Substitutions in a nanobody against an SRPBCC family protein

A tryptophan on a strand, beside a helix rich in acidic residues, marks the site on this SRPBCC family protein. The binder is a 119-residue nanobody, numbered sequentially along its chain and not by an antibody scheme. All structures and effects on binding described here are computed, not measured.

Target sequence: MHLDLSLAVEEGMQSSVTRDKSIEEIDNVLFEVDQAVKKATNNKVEFGWRKKGFNTLGLLTGLTSLPITDVKIESQEPESRVLYVSATDDKTQRFDITILVISPDGFPCEMNVNGNKLISHDAESLLEQFKPLLSSAFVGDKIRKLMKKALN

Starting nanobody: QVQLQESGGGLVQPGGSLRLSCAASGFTYHYYTDSWVRQAPGEGREWVSSIRSYNGATYYADSVKGRFTIARDNVKNTLYLLMDSLKSDDTAVYYCARRPFYDSDYISWGQGTQVTVSS

Predicted structure:
Amino acid sequence: MHLDLSLAVEEGMQSSVTRDKSIEEIDNVLFEVDQAVKKATNNKVEFGWRKKGFNTLGLLTGLTSLPITDVKIESQEPESRVLYVSATDDKTQRFDITILVISPDGFPCEMNVNGNKLISHDAESLLEQFKPLLSSAFVGDKIRKLMKKALN
Amino acid sequence: QVQLQESGGGLVQPGGSLRLSCAASGFTYHYYTDSWVRQAPGEGREWVSSIRSYNGATYYADSVKGRFTIARDNVKNTLYLLMDSLKSDDTAVYYCARRPFYDSDYISWGQGTQVTVSS
């Protein structure tokens, strides 16, 4: 009987390293989008993201008694992020602009851009998809609303 | 909830050097980015530098490249900003911040430390 389970363990560890690099690359793209939005708006508007379905109010109020760090519930499923723009000085003034779906291994990612679901297989492709999104009248209107007093 | 406390600011002459520290305590995320952000009087906050927790990758604003160095000591859970060749334009309150990857709403800020560069 020839079982190469030690090779499978080594492959798993390498896949974990590759995933971690991909997660860093996606985080860097989101960071760059935020920097670009801040630069273009003289720091009046920022870009943010949150887990879809994640209830920060319940977490902040301490309504759950379960240890948050005790459970590995996110490792094997795609994760959705709601992407938004908000006023830098008031996070309650925000507009959702799209959803980013991140595979368990990082890439591929899926993002709705101007009515189309686009797939990205690397950070360069993901970053390029933000160009048509940020250039849209849909997002532009939301940014202008957040800057309303500055424009008048 | 992570707690951040800056130190190491002060008065320095142009061309001088300082090292800022940011001690972190409390809850620690798996993936996070530590940053230095500064605010001059009457100005908005300006991003200075960042370092990734996972692989230690570093990033710098163009205004500080080649003069500032960000570093982390994982044993002491302390973030540093080594500032060389200081200019009057570097005068500001310097803040450290920690942002988890999973949700940007959980960014934590320190209270800030004053850096003044004057002749």

At the start, CDR1 and CDR2 face the target helix bearing D20, E24, D27 and N28, while CDR3 reaches from that helix to the strand around target W49. Each variant is made from the incumbent, the best design so far, and compared with it.

With N55S in CDR2, predicted affinity rises sharply. The asparagine hydrogen-bonds to target E24, whereas serine engages that glutamate through both side chain and backbone. The shorter residue may let the loop sit closer to the helix. Contacts also change elsewhere, including a new backbone bond between binder Y102 and target K51, so the gain need not be wholly local. This variant becomes the incumbent.

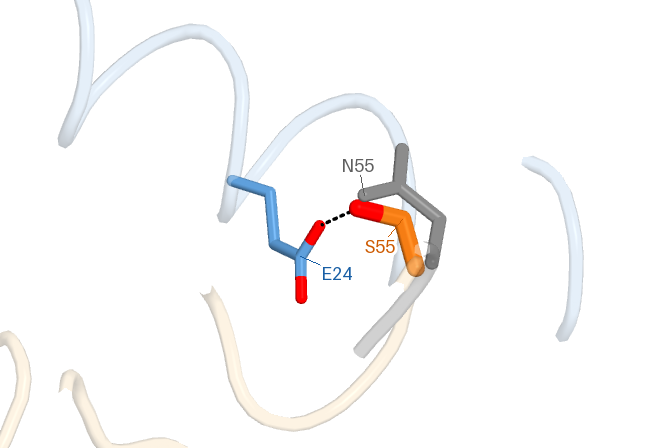
N55S beside target E24, with the old side chain in gray, the new one in orange and the target in blue. Only one of the repeated predictions is pictured each time, with dashes for its possible hydrogen bonds; only those that persist from model to model count as bonds in the text.

F101N with Y102E, both in CDR3, is predicted to be strongly deleterious. In the incumbent, F101 lies against target I23, E24 and D27, and Y102 rests on target K51. The variant cannot be placed reliably. Trading two aromatic rings for polar groups plausibly costs packing, though the two effects cannot be separated.

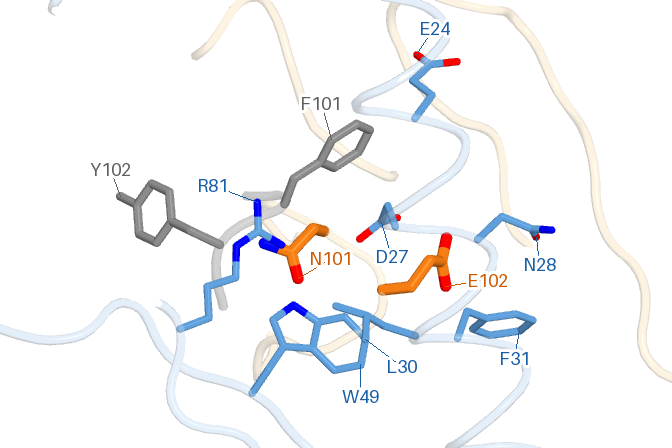
F101N and Y102E overlaid on the incumbent's pose, near target E24, D27, W49 and R81.

The CDR2 pair S55T and Y59V scores far below the incumbent. Threonine keeps serine's hydrogen bonds to target E24 and adds packing there. Valine touches target F31 but gives up the tyrosine's hydrogen bond and packing with target N28. That loss is the more visible explanation, but neither substitution is tested alone.

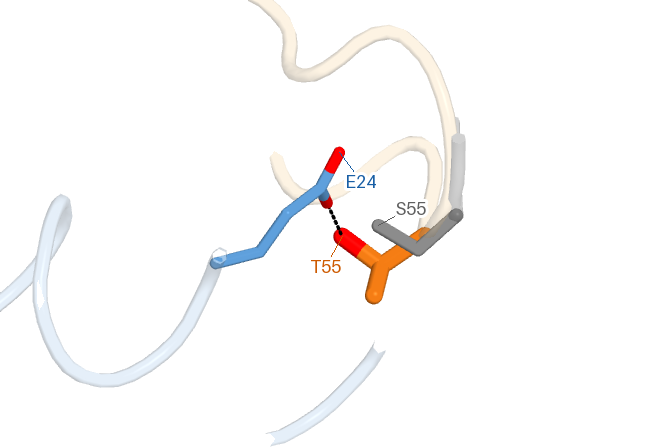
S55T next to target E24.

H30R in CDR1 leaves predicted binding essentially unchanged. Histidine only grazes target D20, while arginine forms a salt bridge with it and a hydrogen bond to target S16. It also brings its positive charge near target R19, which may cancel the benefit. The incumbent stays.

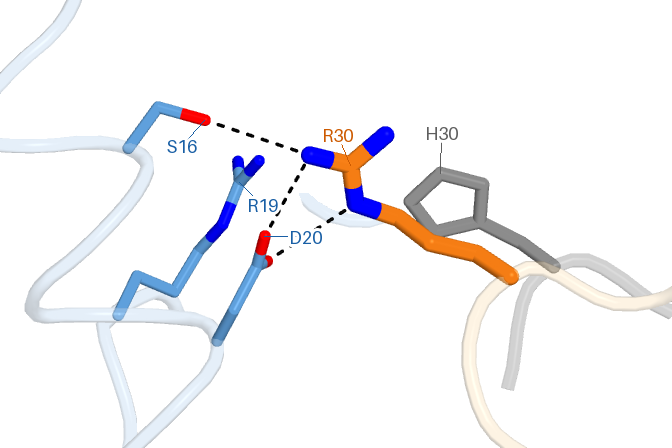
H30R with target S16, R19 and D20.

Combining H30R with Y106L in CDR3 is predicted to be beneficial. Arginine again pairs with target D20 while lying near R19. Binder Y106 has no stable target contact, and leucine only brushes target T56, L59 and L60. Nearby, binder D103 gains packing on target R50 and a hydrogen bond to the target K51 backbone. Since H30R alone is neutral, leucine seems to make the difference, alone or together with arginine, perhaps by changing how CDR3 settles. Both substitutions are carried forward.

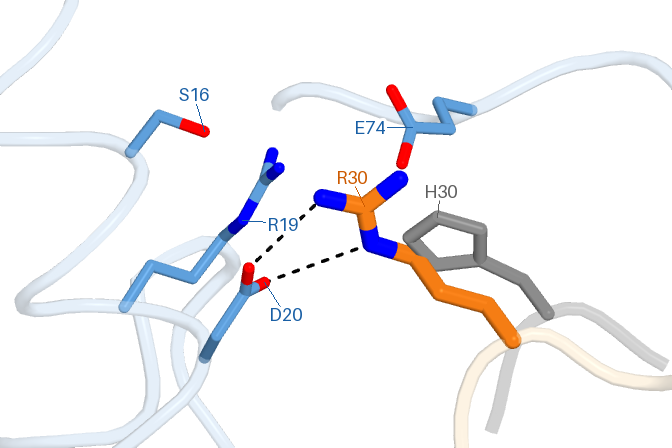
H30R among target S16, R19, D20 and E74.

For Y31D in CDR1 with Y59S in CDR2, predicted affinity falls steeply. Binder Y31 hydrogen-bonds to target R19 and D20 and packs against D20 and I23, while binder Y59 bonds to target N28. No dependable pose emerges for the variant. Both replacements probably lack the reach of tyrosine, and aspartate would also put a negative charge near target D20.

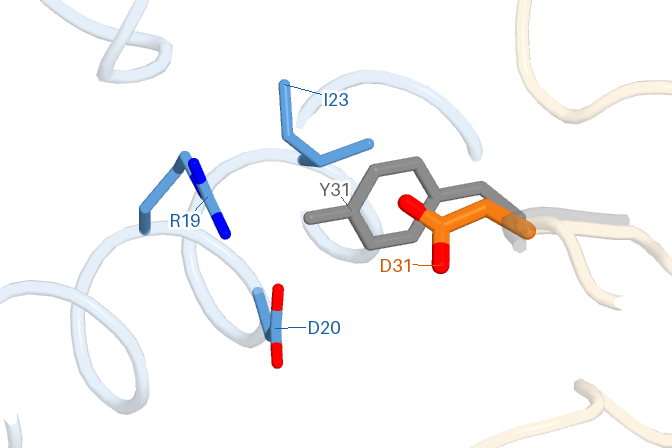
Y31D overlaid on the incumbent's pose, with target R19, D20 and I23.

Y31K together with S104G in CDR3 is far inferior by the score. The incumbent's S104 pairs backbone to backbone with target W49, packs against it, and makes further hydrogen bonds to the W49 backbone and target Y84. The variant's placement is uncertain. Glycine removes a hydroxyl and may loosen the loop, while lysine lacks the ring that covers target I23; either could be responsible.

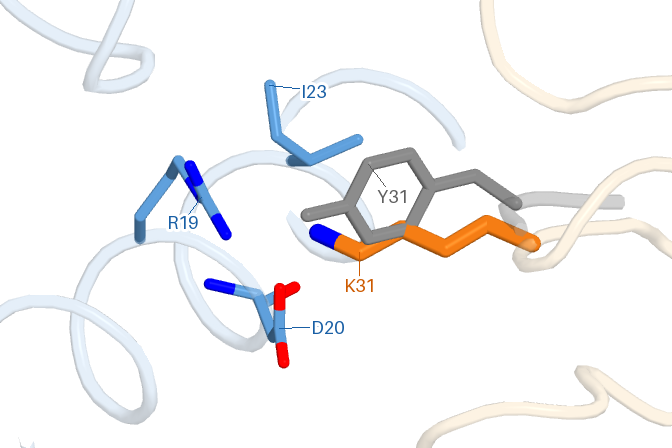
Y31K superimposed on the incumbent's pose beside target R19, D20 and I23.

With S53G in CDR2 and R99E in CDR3, predicted binding is greatly reduced. Binder S53 bonds through its backbone to target E24, and binder R99 forms a salt bridge with target D27 while leaning on W49. The model finds no convincing arrangement for the variant. Charge reversal beside D27 is a likely cause, although glycine's flexibility may contribute.

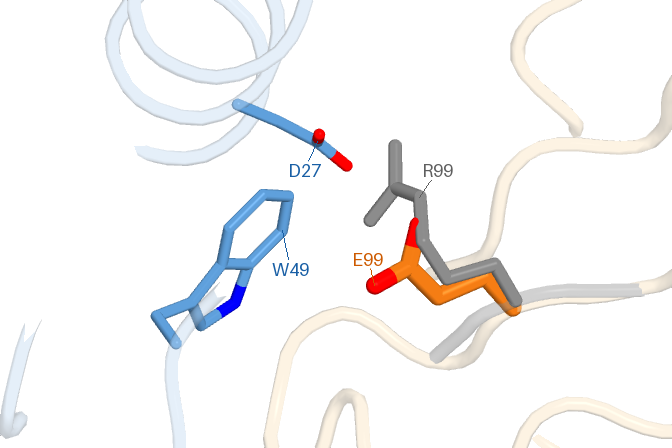
R99E laid onto the incumbent's pose, with target D27 and W49.

S55T paired with Y102S scores far below the incumbent. Before the change, binder S55 holds target E24 and binder Y102 makes a backbone hydrogen bond to target R81; afterward there is no trustworthy pose. Threonine preserves the E24 bonds in its earlier pairing, which casts suspicion on Y102S, but both variants containing S55T fare badly, so it is not cleared.

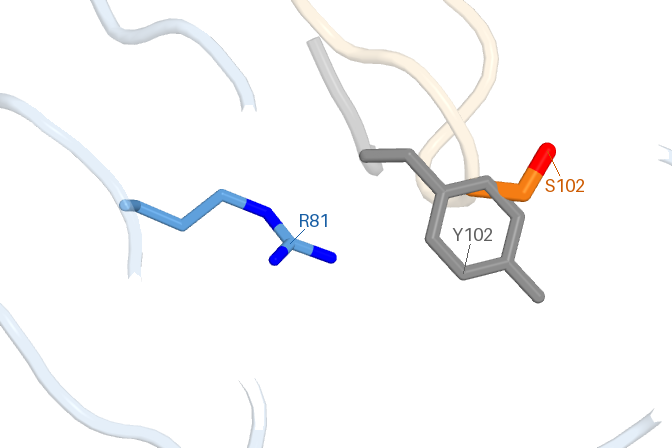
Y102S overlaid on the incumbent's pose near target R81.

Y31P on its own is predicted to be highly deleterious. Proline still packs against the target helix, at I23 and E24, but the tyrosine's hydrogen bonds to target R19 and D20 disappear, as does the salt bridge from neighboring binder R30. Nonpolar contact alone appears insufficient here, and proline may also reshape CDR1.

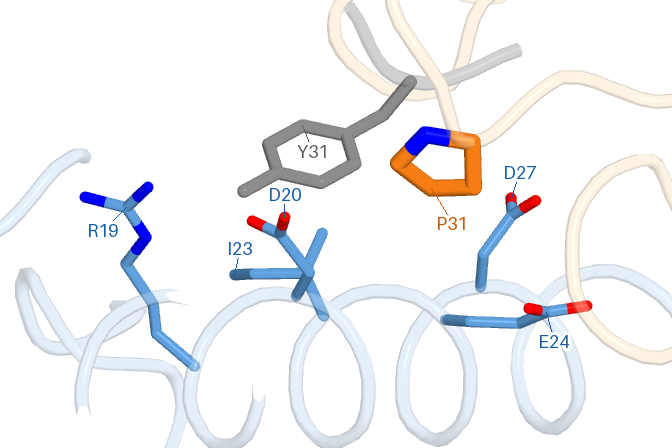
Y31P facing target R19, D20, I23, E24 and D27.

With S104Y, predicted affinity falls a long way. Serine fits closely against target W49 and Y84, and the tyrosine variant has no reliable docking. A bulky ring probably cannot occupy this space while preserving the backbone pairing with the target strand.

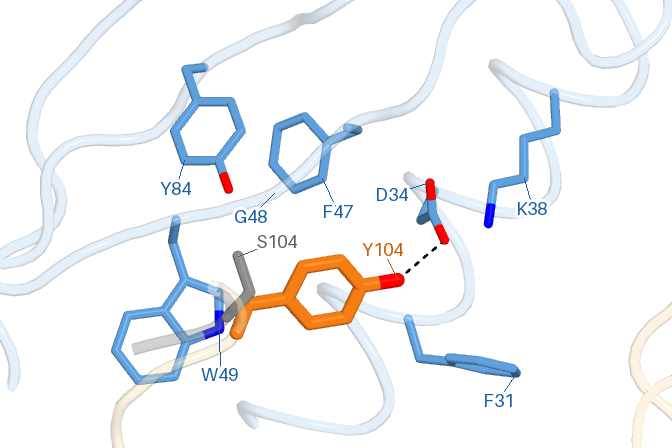
S104Y amid target F31, F47, G48, W49 and Y84.

Y102N is much inferior by the score. The incumbent's only steady target contact at this position is the backbone bond to R81, which asparagine could in principle retain, yet the variant cannot be positioned with confidence. The contacts do not explain the loss.

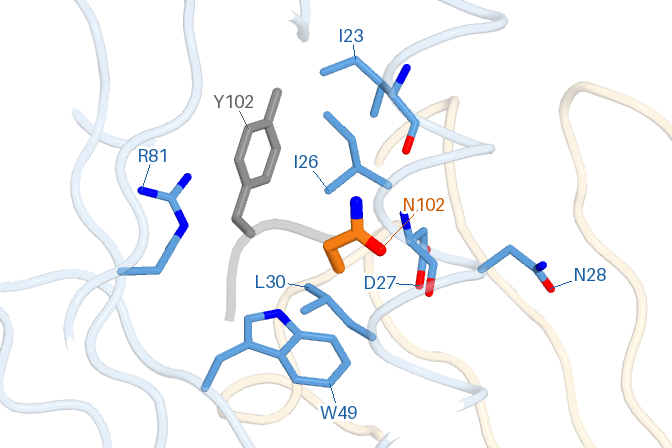
Y102N laid onto the incumbent's pose, near target I23, D27, W49 and R81.

Under Y102L, predicted binding is severely reduced. There is again no credible pose in which to check the bond to target R81. Leucine is hydrophobic, so that property alone seems not to replace tyrosine, whose ring may help shape CDR3.

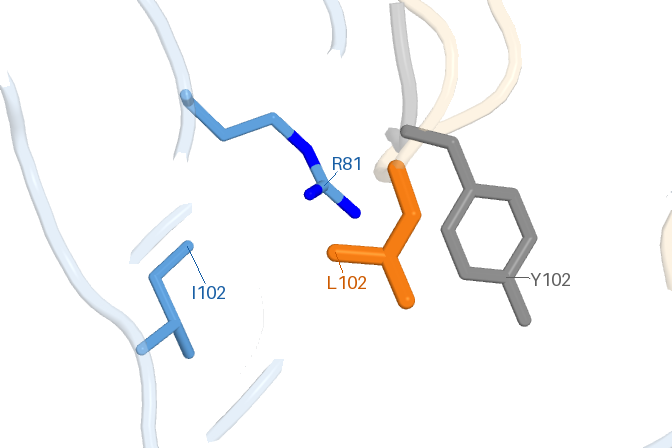
Y102L superimposed on the incumbent's pose, with target R81 and I102.

D103S in CDR3 is predicted to be strongly deleterious. Aspartate packs against target R50 and hydrogen-bonds to the K51 backbone. Serine bonds to the target W49 backbone instead, touching R50 and F54, and the nanobody shifts. Despite some new contacts, binder R30 loses its salt bridge and Y31 its hydrogen bond to target D20. The aspartate may therefore help align the whole interface.

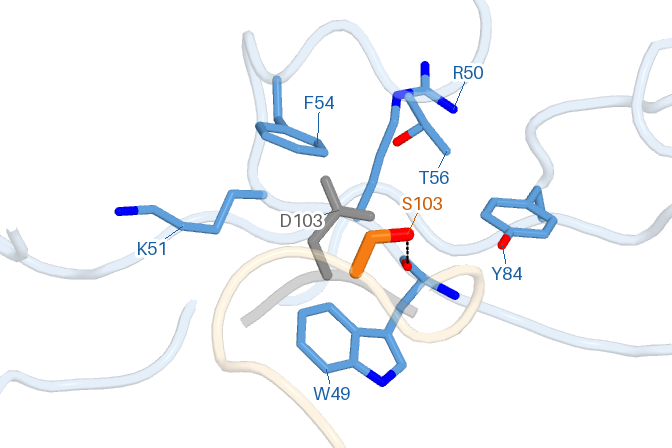
D103S beside target W49, R50, K51 and F54.

Y102Q scores far below the incumbent. Glutamine could also keep the backbone bond to target R81, but the variant yields no well-defined complex. With asparagine and leucine faring similarly, a structural role for the aromatic side chain is a reasonable, unproven inference.

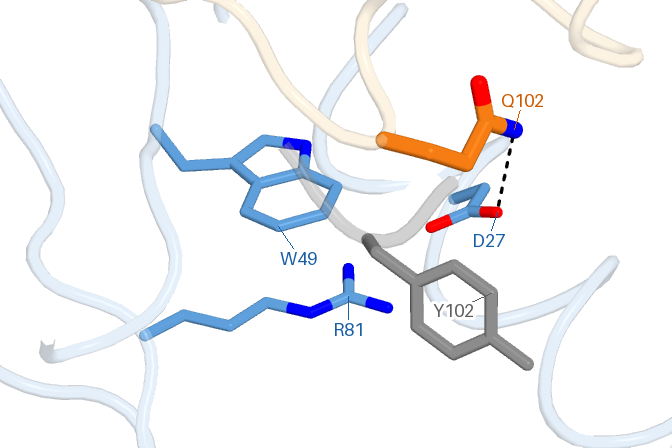
Y102Q overlaid on the incumbent's pose, with target D27, W49 and R81.

The best design overall carries H30R, N55S and Y106L. It scores far above the start, and its interface is predicted with confidence.

Final nanobody: QVQLQESGGGLVQPGGSLRLSCAASGFTYRYYTDSWVRQAPGEGREWVSSIRSYSGATYYADSVKGRFTIARDNVKNTLYLLMDSLKSDDTAVYYCARRPFYDSDLISWGQGTQVTVSS

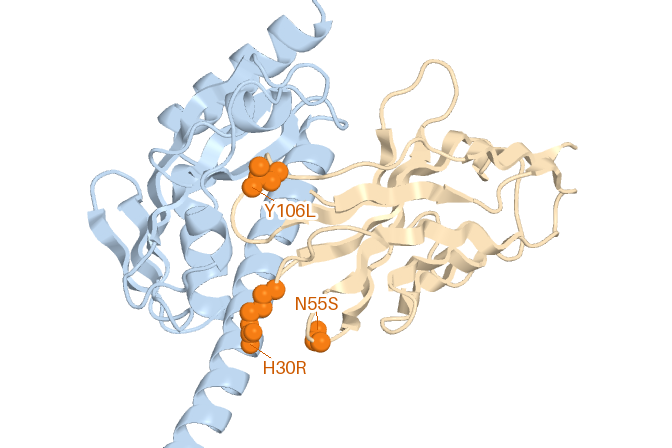
The final complex, with the target in pale blue, the binder in pale orange and the side chains from H30R, N55S and Y106L as orange spheres.

The predictions favor a binder that holds the acidic helix and the W49 strand together. Along the helix, they favor tyrosine at binder position 31 for both packing and hydrogen bonds, and serine at 55 against target E24. The best design also keeps Y59 for target N28, a positive R99 for target D27, and aromatic F101 and W47 over target I23 and F31 respectively, though none of these is tested alone. Arginine at binder position 30 is neutral by itself.

Along the strand, the predictions favor binder Y102, D103 and a small S104 that pairs with target W49, with leucine at 106 in the presence of R30. Binder D105, never varied, supplies salt bridges to target K91 and R94. They argue against proline at 31, the nonaromatic replacements tried at 102, serine at 103 and bulk at 104. Less directly, they also discourage placing acidic side chains opposite target D20 and D27.